# Fitting a helical minibinder to a bacterial TnpB protein

A surface that mixes charged side chains with exposed aromatic rings poses a double problem: a binder must cover the nonpolar patches while leaving nearby charges with water or a suitable partner. Here that surface belonged to a bacterial RNA-guided endonuclease of the TnpB family, and the binder had 63 residues. All structures were modelled, so every effect on binding is a prediction, not a measurement.

Target sequence, possibly one domain of the protein: MEKAYKFRMYPNKKQQELINKTFGCCRFVYNKYLAKRIDVYKNDKETFTYKQCSSDLTNLKKELKWLKEPDKFSLQNALKDLDNAYKKFFKEKAGFPKFKSKKINRFSYKTNFTNGNIMYCGQHIKLPKLGMVKIRDKQVPKGRILNATI

Starting binder: QEKKYKYFTPEEYDEIIEEANKAQDNKEDAKYYALIKDFRKRFSVSGYSKEEAEEFYAALVNN

Predicted structure:
């Protein structure tokens, strides 16, 4: 059984800067590949898949070095969010995916646990690329950490 | 033409995103696809300098 825990975070200035960069990069990746998937289907009647998006992102990072600054799982999860939006459109009565604007109230990113990269440390939580982030909450998480949304 | 191959300013990026979503909501298909093609051309990095890419990144991060 899985349980979600919410913590109020108090990042320092450098941590907040990287969080903001990660928000911007995730939005950029989502919008770029949404546009790609729309255009490819319009022109060629083919689906530009999640796997193709992921491979293209690897190449894009070689061209746009600043895309290497955020947590790599955050960018991959942005692509998974896009793929899930398409699945909801095809399999549920959800609307066609929209571009993410700065005006939407959903600035967050998701990262994944691997090799101790996410750790609850009492008054801090360790997060990929961010390091030890000060938190405040009275509840102590139990069990294994699977992922985190920031 | 030449302007279409440069990175967005902060206003241009957000503006084209909002216009595309509005065109989709209003079922203005021709406008929607034209905006998407313009958006994609601006993401071509082969014609952009390192300085232009860094300027876009700074703008993308700001409000």
């Amino acid at each position: 059984m899985e349980k979600a825990y919410k913590f109020r975070m108090y990042p320092n200035k450098k941590q907040q800067e990287l969080i903001n960069k990660t928000f911007g990069c995730c939005r950029f990746v989502y919008n770029k590949y949404l546009a790609k998937r729309i255009d490819v289907y319009k022109n060629d009647k083919e689906t530009f898949t999640y796997k193709q998006c992921s491979s293209d992102l690897t190449n894009l990072k070689k061209e746009l070095k600043w895309l290497k600054e955020p947590d790599k799982f955050s960018l991959q999860n942005a692509l998974k969010d896009l793929d899930n939006a398409y699945k909801k459109f095809f399999k549920e009565k959800a609307g066609f995916p929209k571009f993410k604007s700065k005006k939407i109230n959903r600035f967050s990113y998701k990262t994944n646990f691997t090799n101790g990269n996410i750790m609850y440390c009492g008054q801090h939580i360790k997060l990929p690329k961010l390091g030890m982030v000060k938190i405040r909450d009275k509840q102590v998480p139990k069990g294994r950490i699977l992922n985190a949304t920031i | 033409q030449e302007k279409k191959y440069k990175y967005f300013t902060p206003e241009e990026y957000d503006e084209i995103i909002e216009e595309a979503n509005k065109a989709q909501d209003n079922k203005e298909d021709a406008k929607y696809y034209a905006l998407i093609k313009d958006f994609r051309k601006r993401f071509s990095v082969s014609g952009y300098s390192k300085e232009e890419a860094e300027e876009f990144y700074a703008a993308l991060v700001n409000n």

Each variant was made from the running best and compared with it. Residues belong to the binder unless assigned to the target.

Variant 1. Asn21 to Ser, Arg40 to Tyr and Ala59 to Met gave a large predicted loss. Asn21 in helix 1 had hydrogen-bonded to the backbone of target Phe99, and Arg40 in helix 2 had formed a salt bridge with target Asp39. Removing these polar partners may have been costly, but the variant could not be placed reliably on the target.

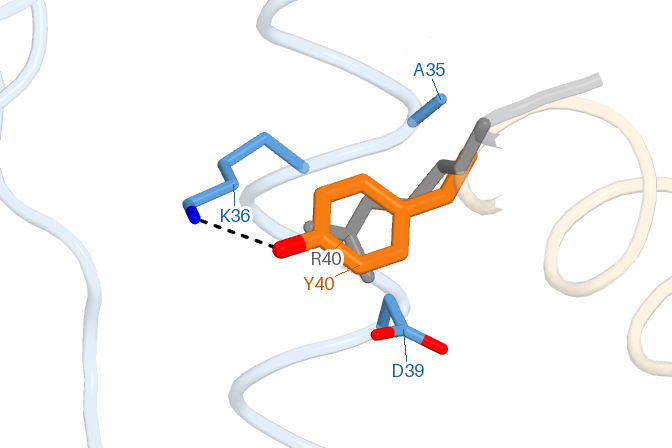
Arg40 to Tyr beside target Ala35, Lys36 and Asp39, with the old side chain gray, the new one orange and target residues blue. Here and below, any dashes link polar atoms that lie close in one sampled model; the description keeps to bonds found in a majority of the models.

Variant 2. Ile17 to Pro with Lys37 to Arg left the prediction about level and was not kept. Ile17 in helix 1 had touched target Asn31, Phe99 and Ser101, whereas proline reached only Phe99. Position 37 hardly met the target in either form. The contacts do not explain why proline, usually disruptive in a helix, was tolerated.

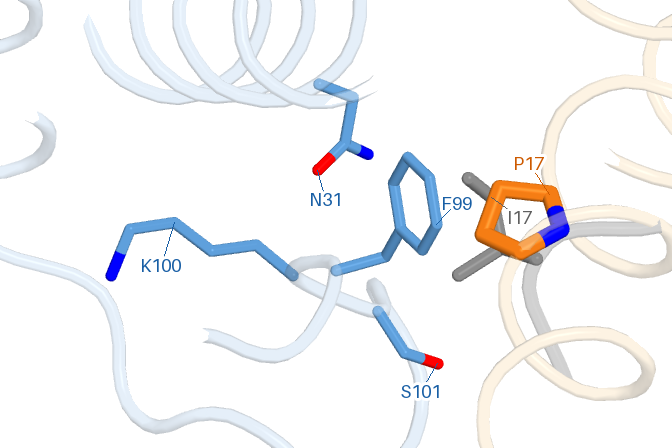
Ile17 to Pro beside target Asn31, Phe99 and Ser101.

Variant 3. With Val45 to Leu, Tyr57 to Ile and Leu60 to Phe, the modelled interface improved. Loop residue 45 shifted from target Glu63 and Leu64 to target Phe28 and Trp66. In helix 3, Ile57 gave up a hydrogen bond to target Glu69, while Phe60 lay against target Gly24, Arg27 and Phe28. Better nonpolar packing may have outweighed the lost bond. All three mutations were carried forward.

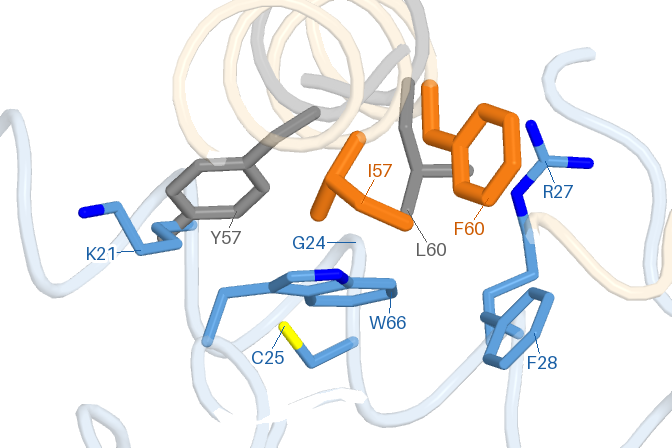
Tyr57 to Ile and Leu60 to Phe near target Gly24, Arg27, Phe28 and Trp66, with the old binder overlaid on the new pose.

Variant 4. Ile17 to Leu and Ile36 to Val were predicted to stabilize the complex. Leu17 retained target Asn31 and Phe99 but left Ser101, and Val36 in helix 2 still met target Ala35, Ile38 and Phe99. The pair perhaps fitted better around the ring they both touched. This became the running best.

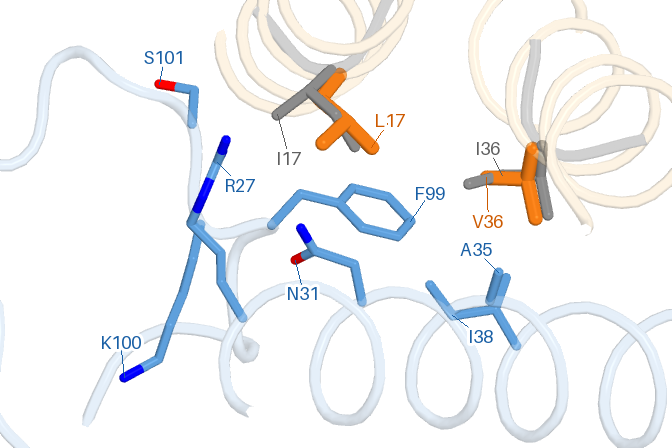
Ile17 to Leu and Ile36 to Val among target Asn31, Ala35, Ile38 and Phe99.

Variant 5. Arg40 to Leu and Ile57 to Tyr made the modelled interface deteriorate sharply. Leu40 still lay against target Ala35, Lys36 and Asp39 but could not form the salt bridge. Tyr57 regained its hydrogen bond to target Glu69, while Leu45 lost target Phe28. The missing charge pair was a plausible cause, although it was not isolated.

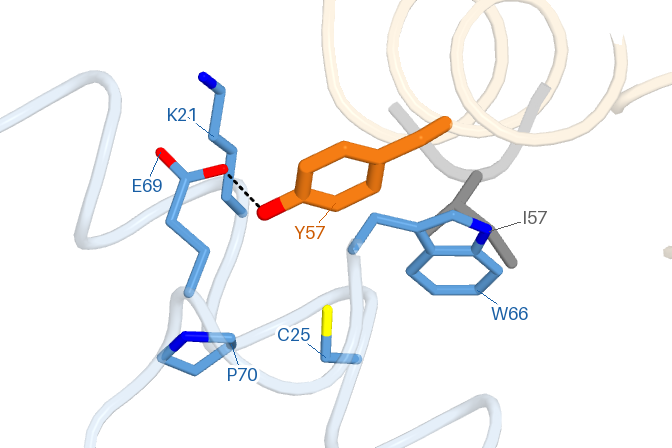
Ile57 to Tyr near target Lys21, Trp66 and Glu69, with the old binder overlaid on the new pose.

Variant 6. The combination of Leu17 to Tyr, Phe43 to Ile and Ile57 to Trp was far inferior by the score. Tyr17 kept leucine's partners, and Ile43 in helix 2 engaged target Phe28 and Lys32. Trp57 retained target Phe28 and Trp66 but lost Gly24 and Cys25, suggesting that its broad ring sat poorly against that target helix.

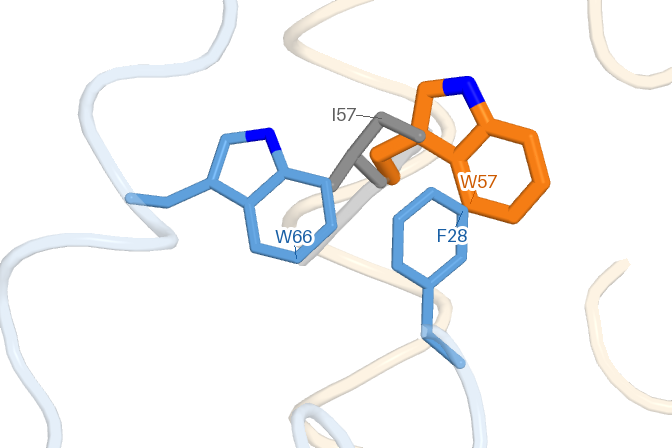
Ile57 to Trp near target Phe28 and Trp66, with the old binder overlaid on the new pose.

Variant 7. Leu17 to Val, Arg40 to Leu and Phe60 to Tyr were predicted to destabilize the complex greatly. Val17 exchanged target Asn31 for Ser101. Tyr60 hydrogen-bonded to target Arg27, but Asp14 lost its salt bridge to that arginine, and the bridge at position 40 also disappeared. New hydrogen bonds apparently could not replace the charge pairs.

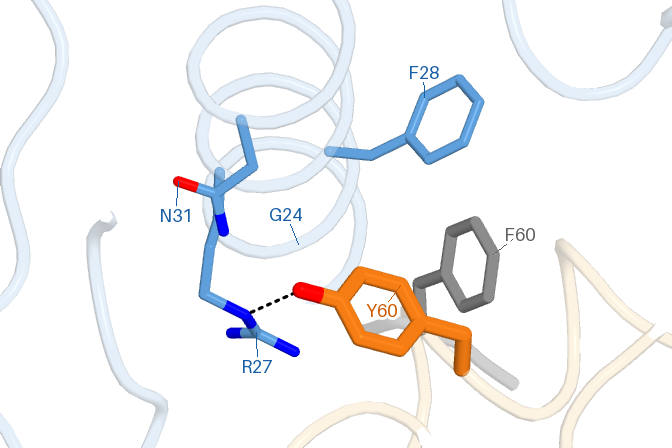
Phe60 to Tyr near target Arg27 and Phe28, with the old binder overlaid on the new pose.

Variant 8. Glu18 to Arg and Leu45 to Asp brought a large predicted loss. Glu18 in helix 1 had rested against target Ser101 and Lys103, and arginine put a positive charge near that lysine. Asp45 abandoned target Phe28 and Trp66. Repulsion and lost hydrophobic cover probably both contributed.

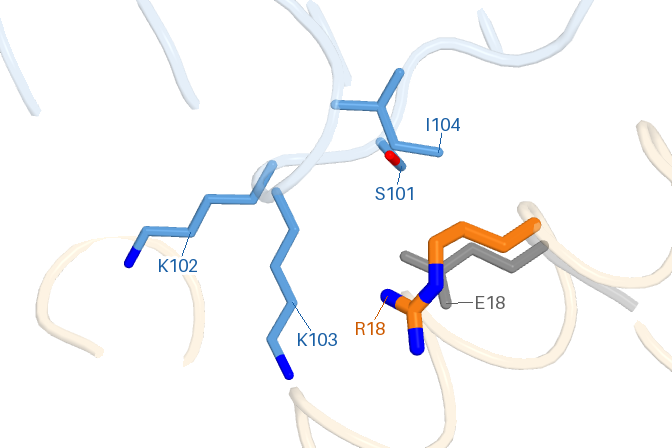
Glu18 to Arg beside target Ser101, Lys103 and Ile104.

Variant 9. After Asp14 to Ile, Leu17 to Phe and Phe60 to Met, the modelled interface deteriorated severely. Phe17 and Met60 kept their predecessors' neighbours. Ile14 in helix 1, however, lost both the salt bridge to target Arg27 and a hydrogen bond to the backbone of target Lys102, interactions that a hydrocarbon side chain cannot supply.

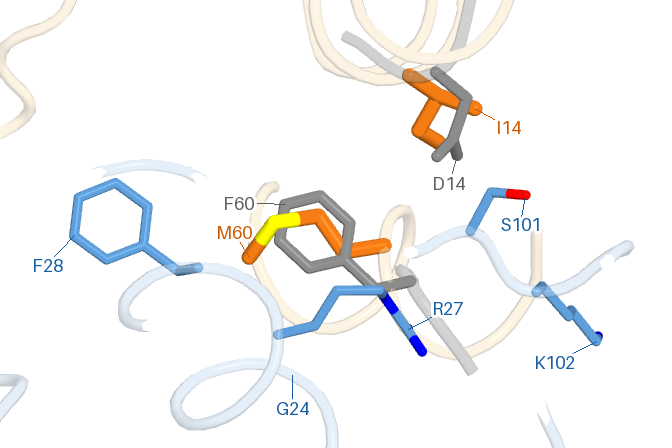
Phe60 to Met and Asp14 to Ile near target Gly24, Arg27 and Lys102.

Variant 10. Ala20 to Pro with Lys50 to Leu proved far inferior by the score. Ala20 had touched target Phe99, and Lys50 in helix 3 had paired with target Glu69. Proline may have distorted helix 1 while leucine removed a useful charge, but no dependable binding geometry emerged to support either idea.

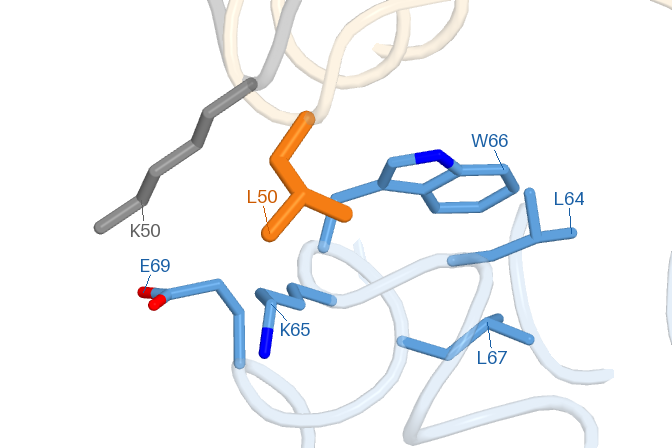
Lys50 to Leu near target Trp66 and Glu69, with the variant overlaid on the earlier design's pose.

Variant 11. Ala20 to Gly, Tyr33 to Phe and Lys50 to Glu were predicted to destabilize the complex strongly. Phe33 in helix 2 preserved contact with target Ile38 and Lys42. The likelier liabilities were Gly20, which lacked a methyl group to reach target Phe99, and Glu50, which turned attraction to target Glu69 into repulsion.

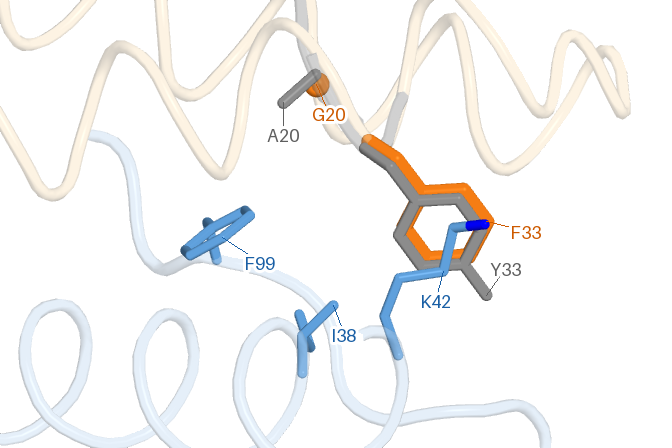
Tyr33 to Phe and Ala20 to Gly near target Ile38, Lys42 and Phe99.

Variant 12. Ala20 to Ser, Tyr32 to Trp and Glu54 to Met produced a predicted loss. Ser20 still touched target Phe99, and Trp32 in helix 2 added target Phe96. Met54 in helix 3 reached target Trp66 but gave up a salt bridge to target Lys21. The extra packing may not have repaid that loss.

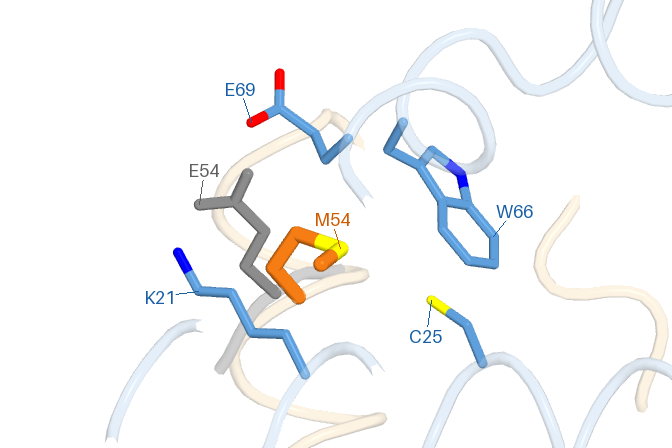
Glu54 to Met beside target Lys21, Trp66 and Glu69.

Variant 13. With Glu18 to Asn and Arg40 to Gln, the modelled interface deteriorated. Asn18 hydrogen-bonded to target Ser101 and stayed beside Lys103, while Gln40 touched target Ala35 and Asp39 without a salt bridge. Neutral amides seemed to be incomplete substitutes for charges that complemented the target.

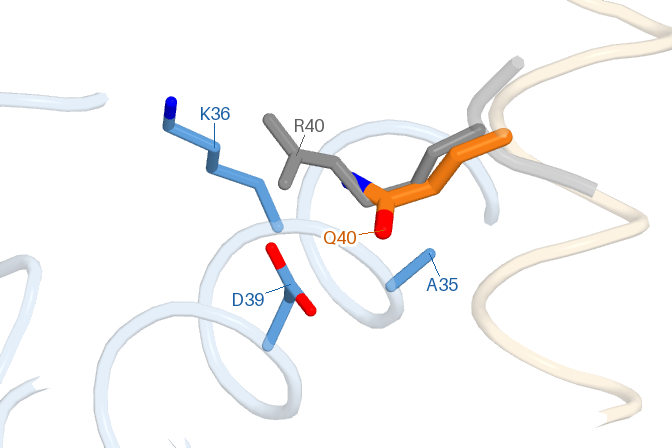
Arg40 to Gln beside target Ala35, Lys36 and Asp39.

Variant 14. Glu18 to Ala and Ala59 to Leu led to a large predicted loss. Ala18 fell short of target Ser101 and Lys103, and position 59 in helix 3 lost its backbone hydrogen bond to target Lys102. Both mutations may therefore have loosened the hold on the same basic loop.

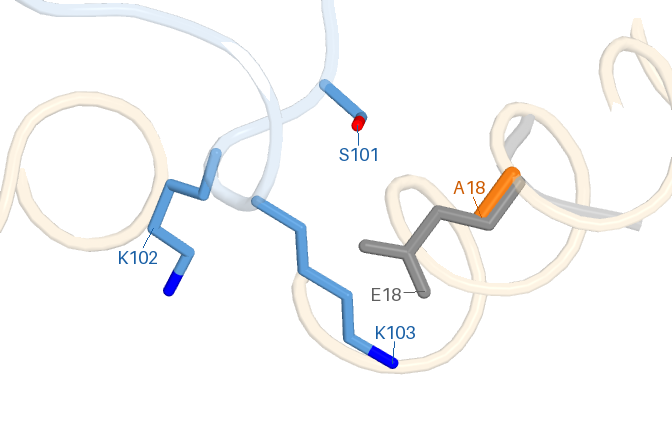
Glu18 to Ala beside target Ser101, Lys102 and Lys103.

Variant 15. Ala53 to Gln with Ile57 to Tyr was superior by the score and became the running best. Ala53 in helix 3 had touched target Trp66, whereas the longer glutamine reached target Leu64 and hydrogen-bonded to the backbone of target Glu63. Tyr57 again bonded to target Glu69. The same tyrosine had appeared in variant 5, which suggests that its companion mutation mattered.

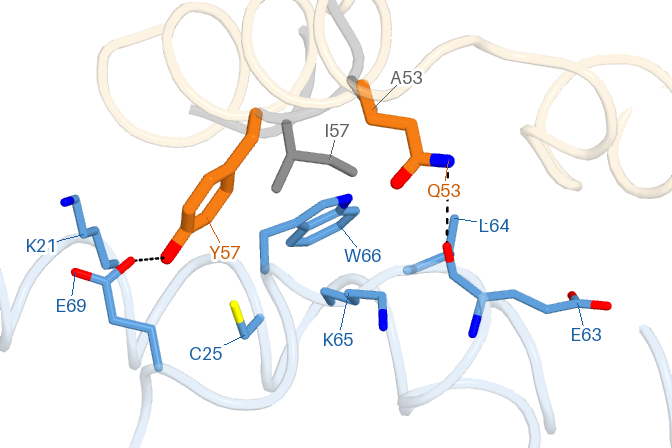
Ile57 to Tyr and Ala53 to Gln near target Glu63, Leu64, Trp66 and Glu69, with the old binder overlaid on the new pose.

Variant 16. Leu17 to Val and Arg40 to Leu were predicted to destabilize the complex. Val17 traded target Asn31 for Ser101, and Asp14 lost its hydrogen bond to target Lys102. Leu40 once more preserved arginine's packing but offered no charge to target Asp39.

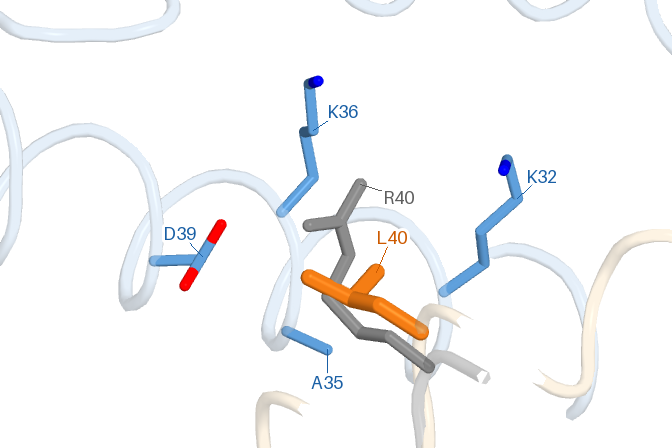
Arg40 to Leu beside target Ala35, Lys36 and Asp39.

Variant 17. Leu17 to Val and Ala20 to Ile made no appreciable predicted difference, and the running best stood. Val17 met target Phe99 and Ser101, while Ile20 kept alanine's contact with that ring. This pointed to Leu40 as the main liability in variant 16, unless Ile20 was masking a cost of valine.

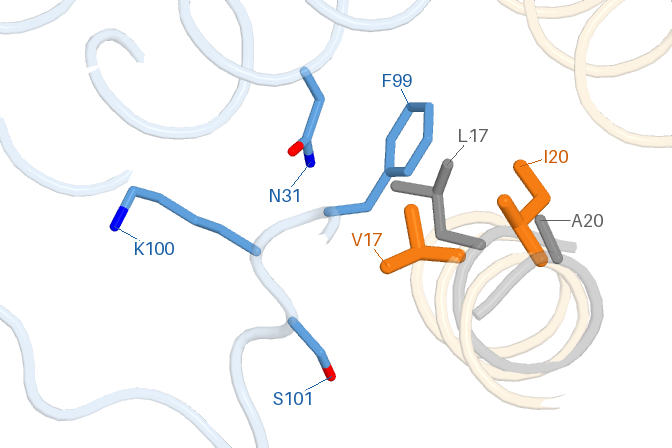
Leu17 to Val and Ala20 to Ile near target Asn31, Phe99 and Ser101.

Variant 18. Tyr33 to Pro, Phe39 to Ile and Phe60 to Trp made the modelled interface deteriorate greatly. Pro33 lost target Ile38 and may have disturbed helix 2. Ile39 left target Asn31, as did the hydrogen bond from Tyr13, and Trp60 lost target Gly24. No single mutation could be blamed.

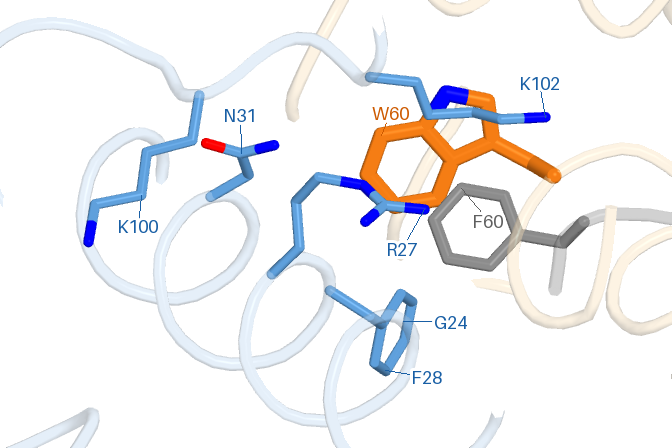
Phe60 to Trp beside target Gly24, Arg27 and Phe28.

The best design overall was variant 15, which had a confidently modelled interface and was far superior to the start by the score. It carried Ile17 to Leu, Ile36 to Val, Val45 to Leu, Ala53 to Gln and Leu60 to Phe, with Tyr57 restored.

Final binder: QEKKYKYFTPEEYDEILEEANKAQDNKEDAKYYALVKDFRKRFSLSGYSKEEQEEFYAAFVNN

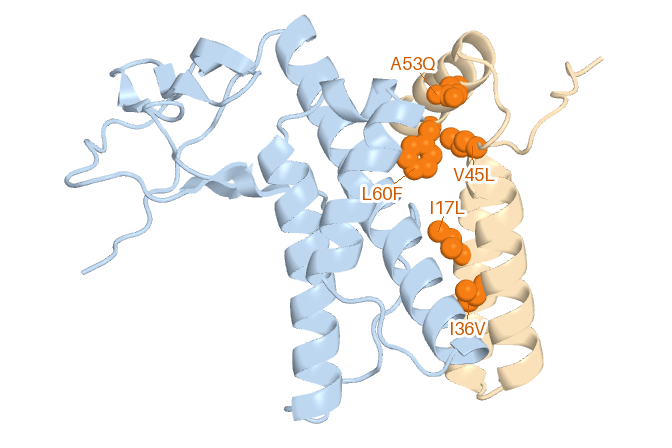
The final complex, with the target pale blue, the binder pale orange and side chains that differ from the start as orange spheres.

The predictions favored nonpolar cover over two regions of this target. Leu17, Ala20 and Val36 supplied aliphatic side chains around target Phe99, with aromatic residues at 32, 33 and 39 along the neighbouring target helix. Leu45, Phe56, Tyr57 and Phe60 covered the region around target Phe28 and Trp66.

Around these patches, the predictions favored matched polar groups: Asp14 for target Arg27, Glu18 for target Ser101 and Lys103, and especially Arg40 for target Asp39, since every variant that replaced this arginine fared worse. The amides of Asn21 and Gln53 bonded to the target backbone, and Tyr13 and Tyr57 bonded to target Asn31 and Glu69, respectively.

The predictions disfavored removing or reversing complementary charges, putting an acid at position 45, and introducing aromatic rings at 17 or tryptophan at 57 or 60. Because mutations always came in groups, each of these positional preferences remains an inference.